# Antibody design against a putative methyltransferase from a viral metagenome

Target sequence: MKVDIKKIEDFVLLAMQEQSTGDAWLDARFMDDMGIIGHTNPYYRMFWLIAKEFKPKFSVELGTYRAVAAGHLAVGSPEGVVYTIDIHNDAADKVHQRAAIAMDEHYPNLSYLNGWTWDDHIVKRVADRAAVTPIDLLFIDAWHWYEHAIREWHLYSSMLADEALVICDDISDNPTSTVEMARFWSEVSSGYENFRTTGLHSWIPMGFFRFVR

Starting Fv, with heavy (HC) and light (LC) chains each numbered sequentially: VH: DVQLQESGPSLVKPSQTLSLTCSVTGDSVTSGGWSWIRKFPGNRLEYMGYVGYSEDNNYNPSLKSRISITRDTSKNQYYLDLNSVTTEDTATYYCANGLFRYWGQGTLVTVSA VL: DIVLTQSPATLSVTPGNSVSLSCRASQSIAEGLHWYQQKSHESPRLLIKFADNLRSGIPSRFSGSGSGTDFTLSINSVETEDFGMYFCQQSLDPPYTFGGGTKLEIK

Predicted complex (target, then binder):
């Protein structure tokens, strides 16, 4: 997979304009999720645009929530496979887990793995596939603390292809949740071609970097 | 609900081009990849190829010299053209979306003099 | 191309007995193996994805196992509606390939 960070910058603006993926089932889940999270920007469309352009063979999302981002990756890359991983371990999470299960049920190339991203059986399932088809796209969106993000990076970065796209959520210095993600971002993106949405309009604070081994 | 329906000739002569149409309802033909698969008389299935978002194609190498998969967004259809057919191309032809979630009913095409 | 070899080609079984169908890949495909059923005059139907993920609406007598190169579809207590063709398919790398199929028939 060839990663072009300049095209990703263009996709930020195009995502604000994309009203439909053409997949009515996914579009309905996108609208439901936008209503739940209270955001008005369609950042999930970015994952669809990225998947269409770069055609990742293996995408891994750490932090499923309702699997709307994973669904966009799956629809955008129909010849690729998407793994999405989340613990979903309490009553408040069960509504979100049901949405993720429905997404898995609907898209044959999507696999929802219920567990901690560092559970041995989860890591093994991902590593077994990565040994044959390395991770082309890694989206880090699970627990927004430095200790957890850096642990996930150490576990999963060895599974990346020689050229891959790494996406990190919540990288702003927001004192309620994200000061640690800004530290994490600055460490892992250092020396790589990268792009951040911070400072753009009302866009969600995300970072994108071109990993090269 | 997404539905796919194959249409085209049931009989084609050797050396001619086999042309099939898949009509799609319930989704836009621009919303992903769209595939052709065939089943031979021995029940063997063969993935023939697909057409992607940007008219990009991914064809089975064994067919690459003779196959073309295209689409028409105004009609919400996509097409299979298989050139220079022989009796070995006799099969039931299926259209399916790139995720293989939705399949057509299949259409039998016989290649015979 | 990744070659999938299914065995046996034909499996004759009396309803109520259990069977196992084999699919072997020419190289490791990790868990990227999917199972389809095709009954006469019907389109293929996805039974199991990613080796062991049984799809909604598929009876629990069906199960899948394996990873790497060796995969098994198991049917416990075969019922008369289970007779037909069974195909494995790999989704590791395009072009995707199907196995040659196993015909499950009444003994």
């Amino acid at each position: 997979m060839k990663v072009d960070i300049k095209k990703i910058e263009d996709f930020v603006l195009l995502a604000m304009q994309e009203q439909s993926t053409g997949d009515a089932w996914l579009d309905a889940r996108f609208m439901d999720d936008m209503g739940i999270i209270g955001h008005t920007n369609p950042y999930y469309r970015m994952f669809w645009l990225i998947a269409k352009e770069f055609k990742p063979k293996f995408s891994v999302e750490l932090g499923t929530y309702r699997a709307v981002a994973a669904g966009h990756l799956a629809v955008g890359s129909p010849e690729g496979v998407v793994y999405t991983i989340d613990i979903h371990n309490d009553a408040a999470d069960k509504v979100h887990q049901r949405a993720a299960i429905a997404m898995d049920e609907h898209y044959p190339n999507l696999s929802y793995l219920n567990g901690w991203t560092w559970d041995d059986h989860i890591v093994k399932r991902v590593a077994d596939r990565a040994a044959v088809t390395p991770i082309d796209l890694l989206f880090i969106d699970a627990w927004h603390w430095y200790e957890h993000a850096i642990r996930e990076w150490h576990l999963y970065s060895s599974m990346l292809a020689d050229e891959a796209l790494v996406i990190c959520d919540d990288i702003s210095d927001n004192p309620t949740s994200t000061v640690e993600m800004a530290r994490f971002w600055s460490e892992v993106s250092s020396g790589y071609e990268n792009f951040r949405t911070t400072g753009l309009h009302s866009w969600i604070p995300m970072g994108f970097f071109r990993f090269v081994r | 609900d997404v539905q796919l329906q194959e249409s085209g000739p049931s009989l084609v002569k050797p050396s001619q081009t086999l042309s099939l149409t898949c009509s799609v309802t319930g989704d836009s033909v621009t919303s992903g990849g769209w595939s052709w698969i065939r089943k031979f008389p021995g029940n063997r299935l063969e993935y023939m190829g697909y057409v992607g978002y940007s008219e990009d194609n991914n064809y089975n190498p064994s067919l690459k010299s003779r196959i073309s998969i295209t689409r028409d967004t105004s009609k919400n259809q996509y097409y299979l053209d298989l050139n220079s057919v022989t009796t070995e191309d006799t099969a039931t032809y299926y259209c399916a979306n790139g995720l293989f979630r939705y399949w057509g009913q299949g259409t039998l095409v016989t290649v015979s003099a | 191309d990744i070659v999938l070899t299914q065995s046996p080609a034909t499996l004759s079984v009396t309803p109520g007995n259990s069977v196992s169908l084999s699919c072997r890949a020419s190289q490791s495909i990790a868990e990227g193996l999917h199972w389809y059923q095709q009954k006469s005059h019907e389109s293929p139907r996805l039974l199991i994805k990613f080796a062991d993920n049984l799809r909604s609406g598929i009876p629990s007598r069906f199960s899948g196992s394996g990873s790497g190169t060796d995969f098994t579809l198991s049917i416990n207590s075969v019922e008369t509606e289970d007779f037909g063709m069974y195909f494995c398919q790999q989704s590791l790398d395009p072009p995707y390939t199907f196995g040659g199929g196993t015909k499950l028939e009444i003994k």

All structures and binding effects here are model predictions and should not be taken as experimental findings.

## The CDR loops and neighboring framework

Q: Is HC Leu99→Tyr with LC Lys49→Tyr an upgrade?

A: No, it is a large predicted downgrade. HC Leu99, in CDR-H3, rests against target Pro78 and Tyr107–Asn109. Framework residue LC Lys49 forms a salt bridge with target Asp104 and hydrogen-bonds to three target backbone positions. Tyrosine cannot replace that charge, but the design has no reliable pose, so the cause is uncertain.

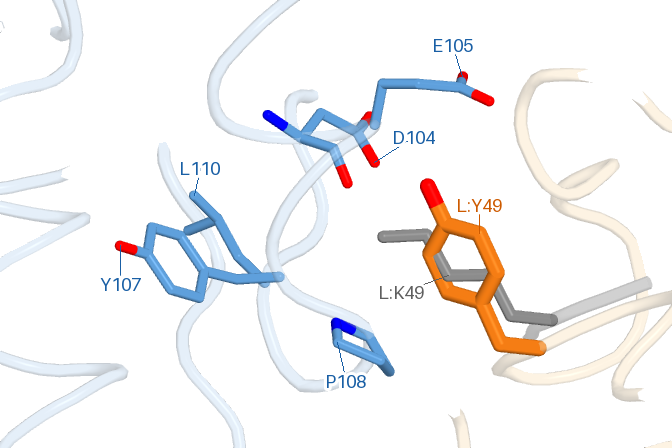
LC Lys49→Tyr is overlaid on the earlier pose near target Asp104, Tyr107 and Leu110, with the old side chain gray, the new one orange and target residues blue. Dashes in these pictures mark polar contacts in a single prediction; the text goes by what most predictions agree on, which may be fewer bonds.

Q: Before I order LC Ser28→Asp with LC Arg55→Ser, do they hurt binding?

A: Yes, predicted binding suffers badly. LC Ser28 only grazes target Val132, whereas LC Arg55, in CDR-L2, pairs with target Glu105 and hydrogen-bonds to the nearby backbone. Serine lacks the reach and charge for this, although no dependable pose emerges to confirm that explanation.

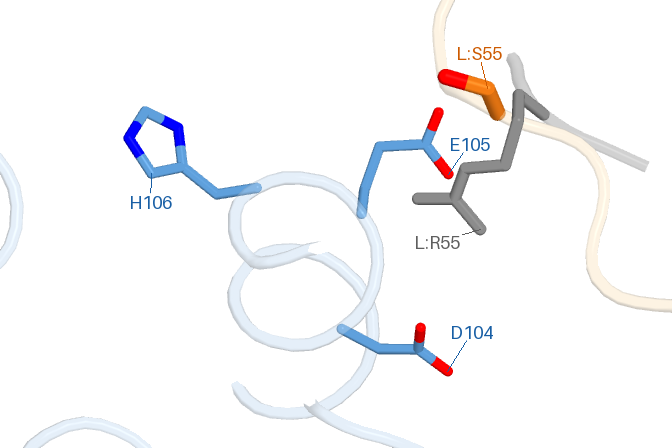
LC Arg55→Ser is overlaid on the earlier pose beside target Asp104, Glu105 and His106.

Q: Would HC Asp27→Val with LC Asp52→Phe bind more weakly or more strongly than the best design so far?

A: Much more weakly, the model predicts. HC Asp27 sits near the like-charged target Asp23 but hydrogen-bonds to the backbone of target Ala24. LC Asp52 forms a salt bridge with target Arg125. Neither hydrophobic side chain can supply these polar bonds, and the binder's placement becomes uncertain.

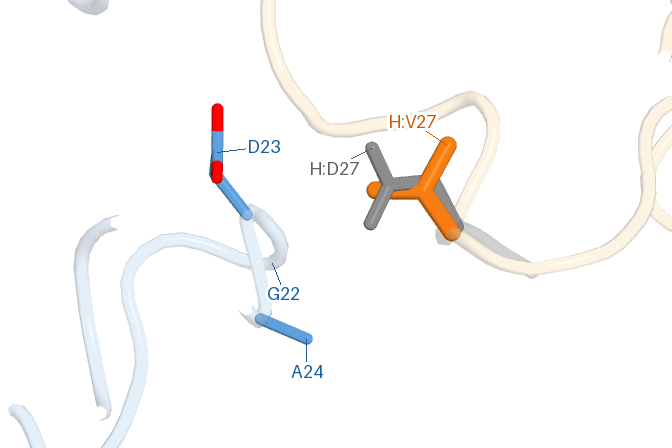
HC Asp27→Val is overlaid on the earlier pose beside target Gly22, Asp23 and Ala24.

Q: Is HC Tyr53→Glu with LC Asn53→His an upgrade?

A: No, it is predicted to be a steep downgrade. HC Tyr53, in CDR-H2, lies against target Trp48, Lys52 and Gly76, hydrogen-bonding to Trp48 and the Val75 backbone. LC Asn53 hardly reaches target Asp104. Losing the ring seems the likelier problem, but there is no trustworthy pose to check.

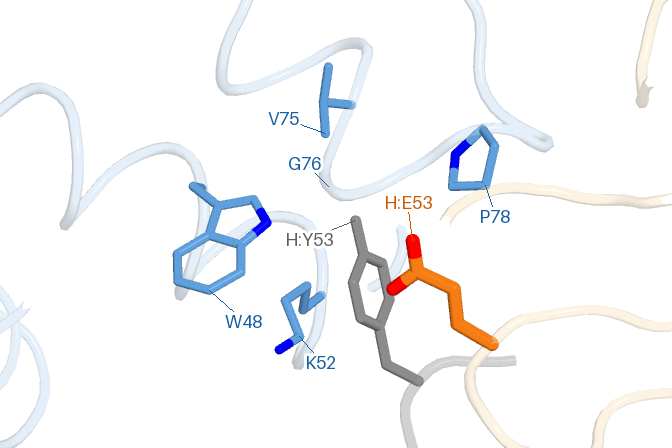
HC Tyr53→Glu is shown with target Trp48, Lys52, Val75 and Gly76.

Q: Before I order HC Arg101→Glu with LC Pro94→Tyr, do they hurt binding?

A: Yes, severely, according to the prediction. HC Arg101, in CDR-H3, hydrogen-bonds to target His106 and leans on target Pro108, while LC Pro94 touches target Glu79. The new glutamate might be repelled by target Asp104 and Glu105, though the model cannot settle on a pose.

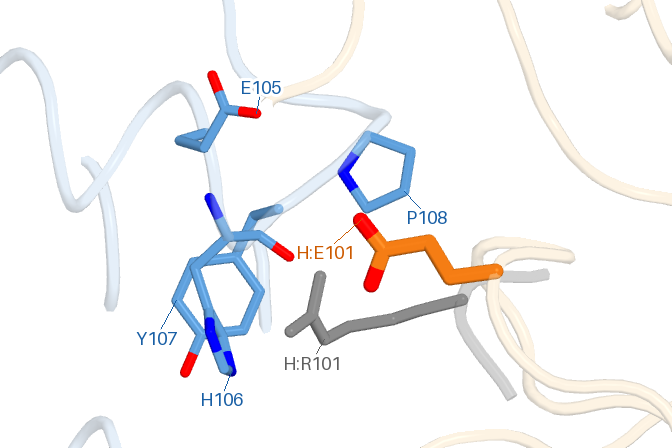
HC Arg101→Glu is overlaid on the earlier pose beside target Glu105, His106 and Pro108.

Q: Would HC Asp27→Pro with LC Arg55→Pro bind more weakly or more strongly?

A: Far more weakly, by prediction. Proline cannot reproduce the side-chain bonds to the target's Ala24 backbone or Glu105, and it may distort either loop. With no credible pose, the starting design remains the best so far.

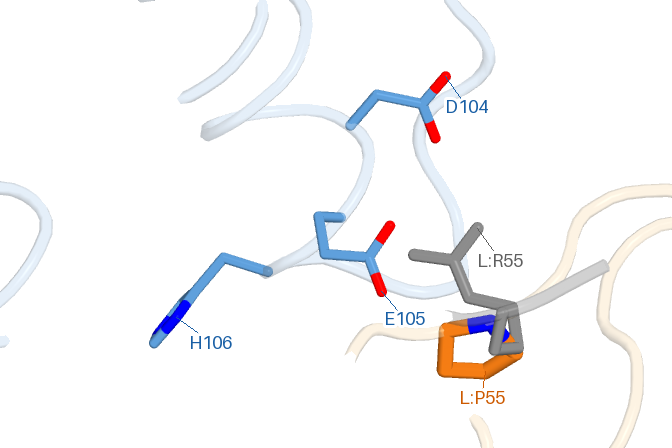
LC Arg55→Pro is overlaid on the earlier pose beside target Asp104, Glu105 and His106.

## The light chain's helix contacts and the heavy chain's loops

Q: Is LC Asn53→Lys with LC Leu92→Ile an upgrade?

A: Yes, a predicted upgrade, and both mutations carry forward. Where asparagine only brushed target Asp104, LC Lys53 forms a salt bridge with it and hydrogen-bonds to target Ser111 and the Tyr112 backbone. LC Ile92, in CDR-L3, keeps the contact with target Val132 and adds Arg129. LC Arg55 loses some contacts. Lysine's length and charge plausibly suit this acidic spot, but neither mutation is tested alone.

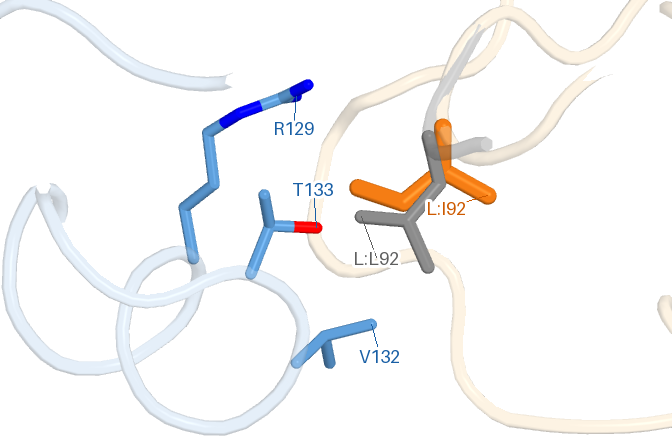
LC Leu92→Ile is shown with target Arg129, Val132 and Thr133.

Q: Before I order HC Asp56→Tyr with LC Phe50→Val, do they hurt binding?

A: Yes, modelled binding falls sharply. The binder adopts a different pose. HC position 56 trades its salt bridge with target Lys55 for contact with Pro78 and Glu79. LC Phe50 covers target Val81, Tyr83, Asn109 and Ser111, whereas valine meets only target Ile101. The ring may help fix the binder's orientation.

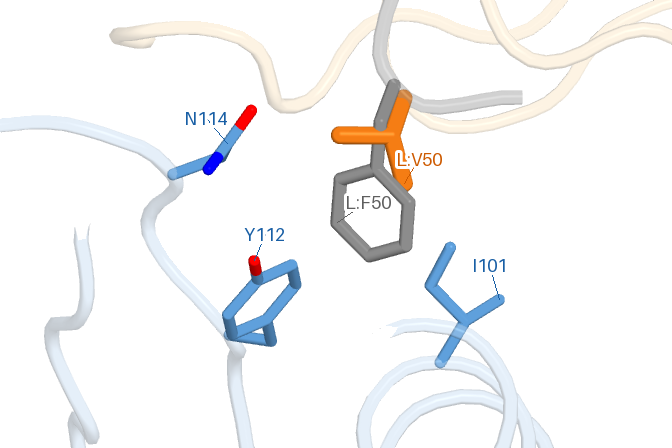
LC Phe50→Val is shown near target Ile101, Tyr112 and Asn114, with the old binder overlaid on the new pose.

Q: Would HC Ser31→Arg with HC Arg101→Tyr bind more weakly or more strongly?

A: The model expects much weaker binding. In CDR-H1, HC Arg31 still touches target Gly22 and Asp23 but lacks serine's hydrogen bond to the Gly22 backbone. HC Tyr101 bonds to the backbone of target Glu105 instead of His106 and keeps touching Pro108. HC Asp27 and Leu99 also lose contacts. This pair alone cannot show which mutation is costly.

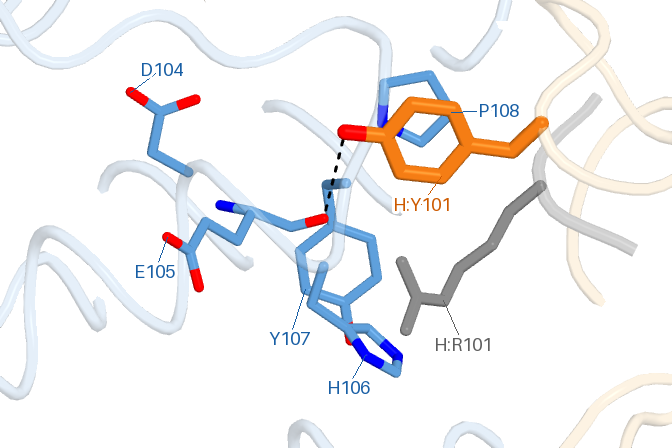
HC Arg101→Tyr is shown with target Glu105, His106 and Pro108.

Q: Is HC Asp56→Trp with LC Tyr96→Gly an upgrade?

A: No, it is a major predicted downgrade. Neither new residue holds steady contact, so the salt bridge to target Lys55 goes, along with LC Tyr96's packing and backbone hydrogen bond at target Glu79. Three hydrogen bonds disappear elsewhere, suggesting wider loosening.

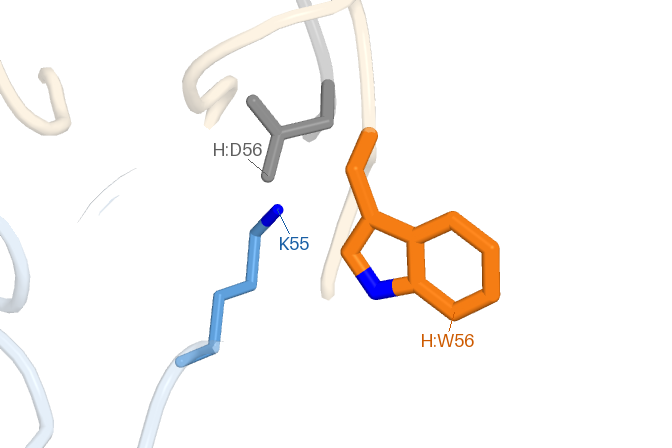
HC Asp56→Trp is shown beside target Lys55.

## CDR-H2, the CDR3 loops and CDR-L1

Q: Before I order HC Ser54→Asp with LC Tyr96→Phe, do they hurt binding?

A: No, they are predicted to help, and both carry forward. LC Phe96 still lies against target Glu79 without tyrosine's hydrogen bond, so the hydroxyl appears dispensable. HC Ser54 has no steady contact, and its replacement sits near the like-charged target Glu53. HC Asp56 gains packing against target Lys55, while LC Ile92 loses target Arg129. These contacts do not readily explain the improvement.

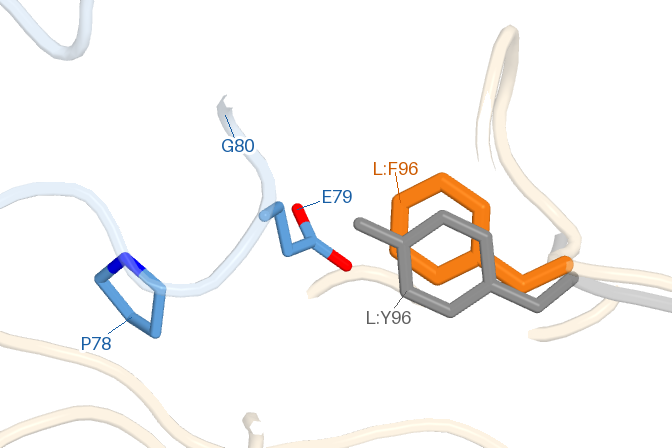
LC Tyr96→Phe is shown with target Pro78, Glu79 and Gly80.

Q: Would HC Tyr53→Glu with HC Asp56→Trp bind more weakly or more strongly?

A: Far more weakly, in the model. HC Glu53 gains a salt bridge with target Lys52 but gives up the hydrogen bonds to Trp48 and Val75 and the packing against Gly76 and Pro78. HC Trp56 touches target Lys55, as aspartate does. One charge pair probably cannot replace a well-seated ring.

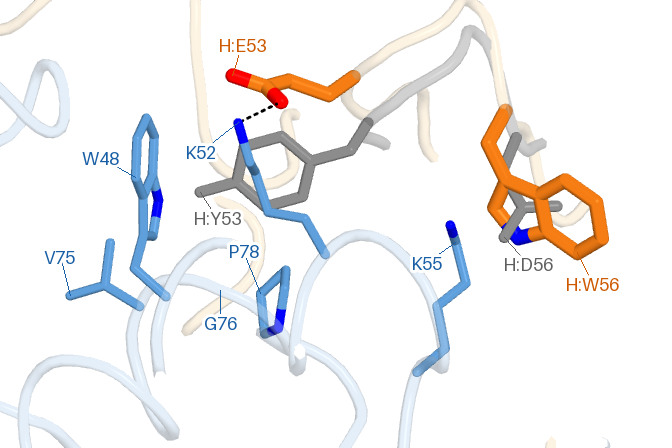
HC Tyr53→Glu and HC Asp56→Trp are shown with target Trp48, Lys52, Lys55 and Val75.

Q: Is HC Arg101→Tyr with LC Glu31→Asp an upgrade?

A: Yes, the prediction improves, and both join the best design so far. LC Glu31, in CDR-L1, merely rests on target Arg125. The shorter aspartate forms salt bridges with target Arg125 and Arg129 and hydrogen-bonds to Tyr83. HC Tyr101 gives up the hydrogen bonds to target His106 but spreads across Glu105–Pro108 and bonds to the Glu105 backbone. Its presence here suggests that HC Arg31 was the earlier liability, although the backgrounds differ.

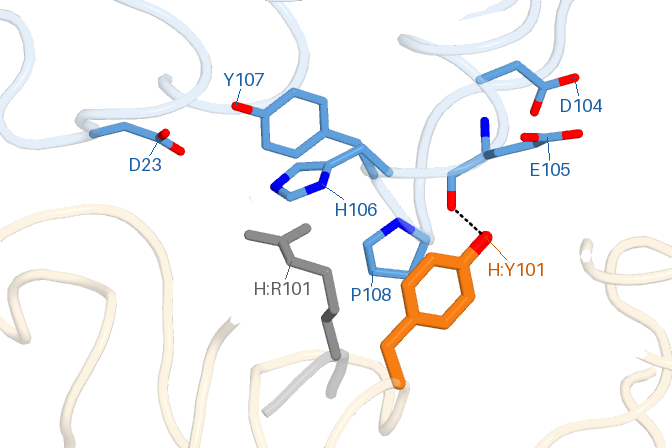
HC Arg101→Tyr is shown with target Glu105, His106, Tyr107 and Pro108.

## Around the target's Gly22, Glu79 and Val81

Q: Before I order HC Ser28→Thr with HC Tyr50→Asn, do they hurt binding?

A: Yes, predicted binding suffers. HC position 28 loses its faint contact with target Gly22, and HC Asn50 only skims target Glu79, against which tyrosine packs. HC Ser31 also lets go of target Thr21–Asp23. Either the smaller side chain or a shifted CDR-H1 could be responsible.

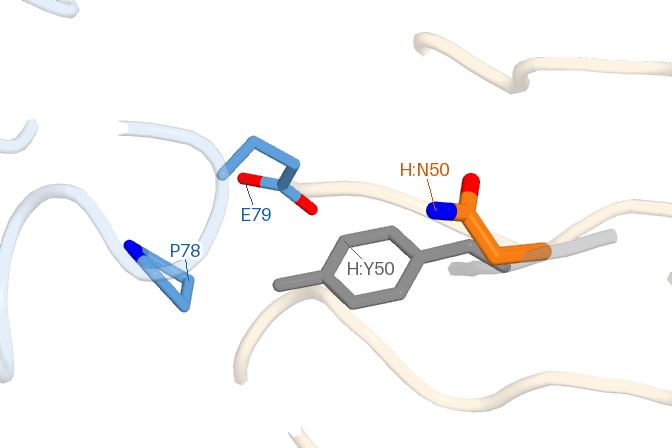
HC Tyr50→Asn is shown with target Pro78 and Glu79.

Q: Would HC Ser31→Thr with HC Tyr53→Phe bind more weakly or more strongly?

A: More weakly, the model suggests. HC Thr31 keeps target Gly22 but loses Asp23 and the hydrogen bond to the Thr21 backbone. HC Phe53 retains most of the ring's packing, but without a hydroxyl it cannot hydrogen-bond to target Trp48 or Val75. HC Asn58 also loses its bond to target Glu79. Together, these polar losses may explain the decline.

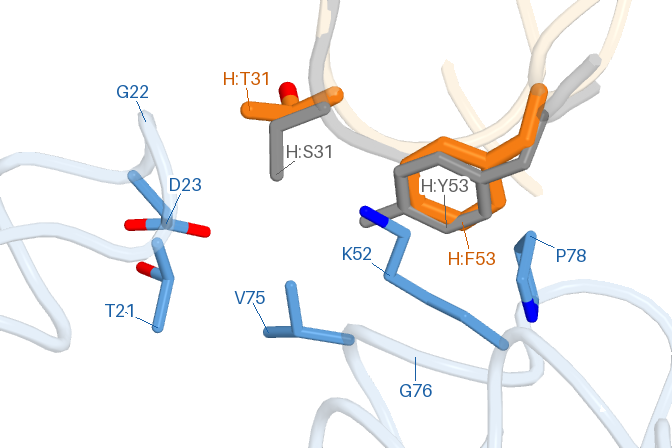
HC Tyr53→Phe and HC Ser31→Thr are shown with target Thr21–Asp23, Lys52 and Val75.

Q: Is HC Ser31→Arg with LC Phe50→Tyr an upgrade?

A: No, it is a large computed downgrade. HC Arg31 gains a salt bridge with target Asp23 but loses Thr21 and Gly22. LC Tyr50 keeps phenylalanine's contacts and adds a hydrogen bond to the target's Pro108 backbone. HC Tyr53 and Asn58 each lose a contact, so bulkier residues may be nudging the binder out of place.

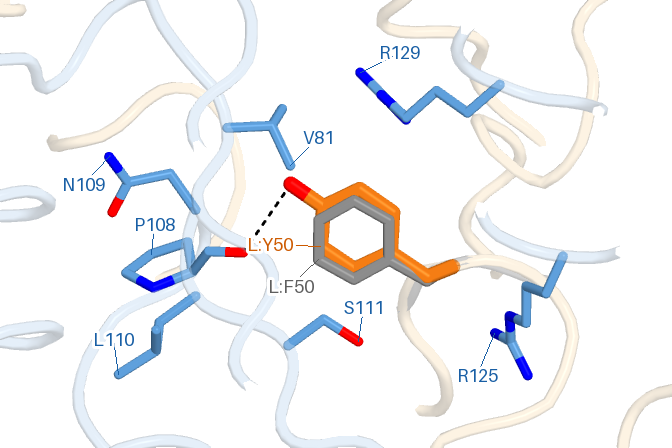
LC Phe50→Tyr is shown with target Val81, Pro108, Asn109 and Ser111.

Q: Before I order HC Leu99→Phe with LC Phe50→Tyr, do they hurt binding?

A: Yes, predicted binding drops greatly. HC Phe99 adds target Pro78 and Glu79 to leucine's contacts with Pro108 and Asn109. LC Tyr50 again bonds to the Pro108 backbone but loses target Asn109. The contacts do not explain so large a drop, though crowding or a buried hydroxyl could contribute.

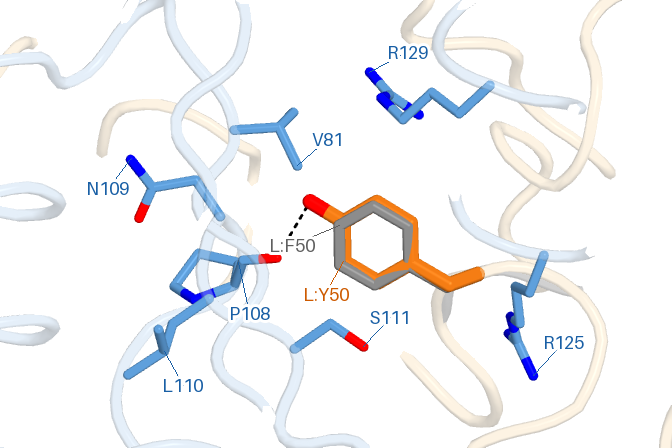
LC Phe50→Tyr is shown near target Val81, Pro108, Asn109 and Ser111.

## The whole interface

The best design overall carries HC Ser54→Asp and Arg101→Tyr, plus LC Glu31→Asp, Asn53→Lys, Leu92→Ile and Tyr96→Phe. It is predicted to bind far better than the start, with a confidently modelled interface.

Final sequence: VH: DVQLQESGPSLVKPSQTLSLTCSVTGDSVTSGGWSWIRKFPGNRLEYMGYVGYDEDNNYNPSLKSRISITRDTSKNQYYLDLNSVTTEDTATYYCANGLFYYWGQGTLVTVSA VL: DIVLTQSPATLSVTPGNSVSLSCRASQSIADGLHWYQQKSHESPRLLIKFADKLRSGIPSRFSGSGSGTDFTLSINSVETEDFGMYFCQQSIDPPFTFGGGTKLEIK

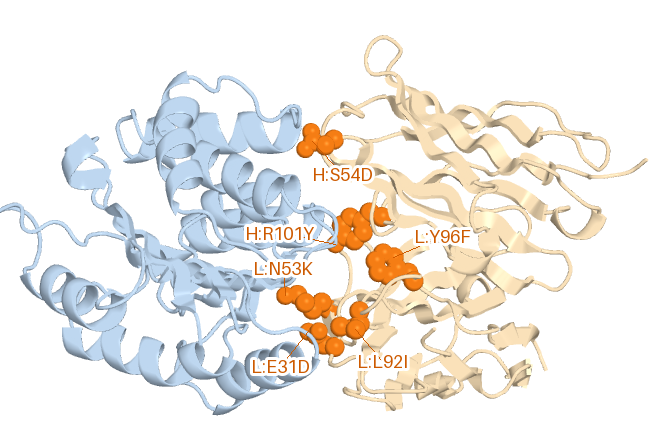
The final complex shows the target in pale blue, the binder in pale orange and the side chains that differ from the start as orange spheres.

Because every mutation is tested in a pair, individual preferences are inferences.

The predictions favor matched charges on the light chain: LC Lys49 and Lys53 against target Asp104, and LC Asp31 and Asp52 against the helix bearing target Arg125 and Arg129. They favor tyrosine at HC 53 and HC 101, where ring and hydroxyl can provide packing and hydrogen bonds together. They also favor LC Phe50 over target Val81, HC Leu99 against target Pro108, HC Tyr50 beside target Glu79, and a small HC Ser31 at the target's Thr21–Asp23 loop.

The predictions argue against enlarging HC Ser31 or Leu99, placing aromatics at HC 56, shrinking or hydroxylating LC Phe50, and stripping the charge from LC Lys49, Asp52 or Arg55. A new salt bridge is no guarantee of better predicted binding when it costs existing packing and hydrogen bonds.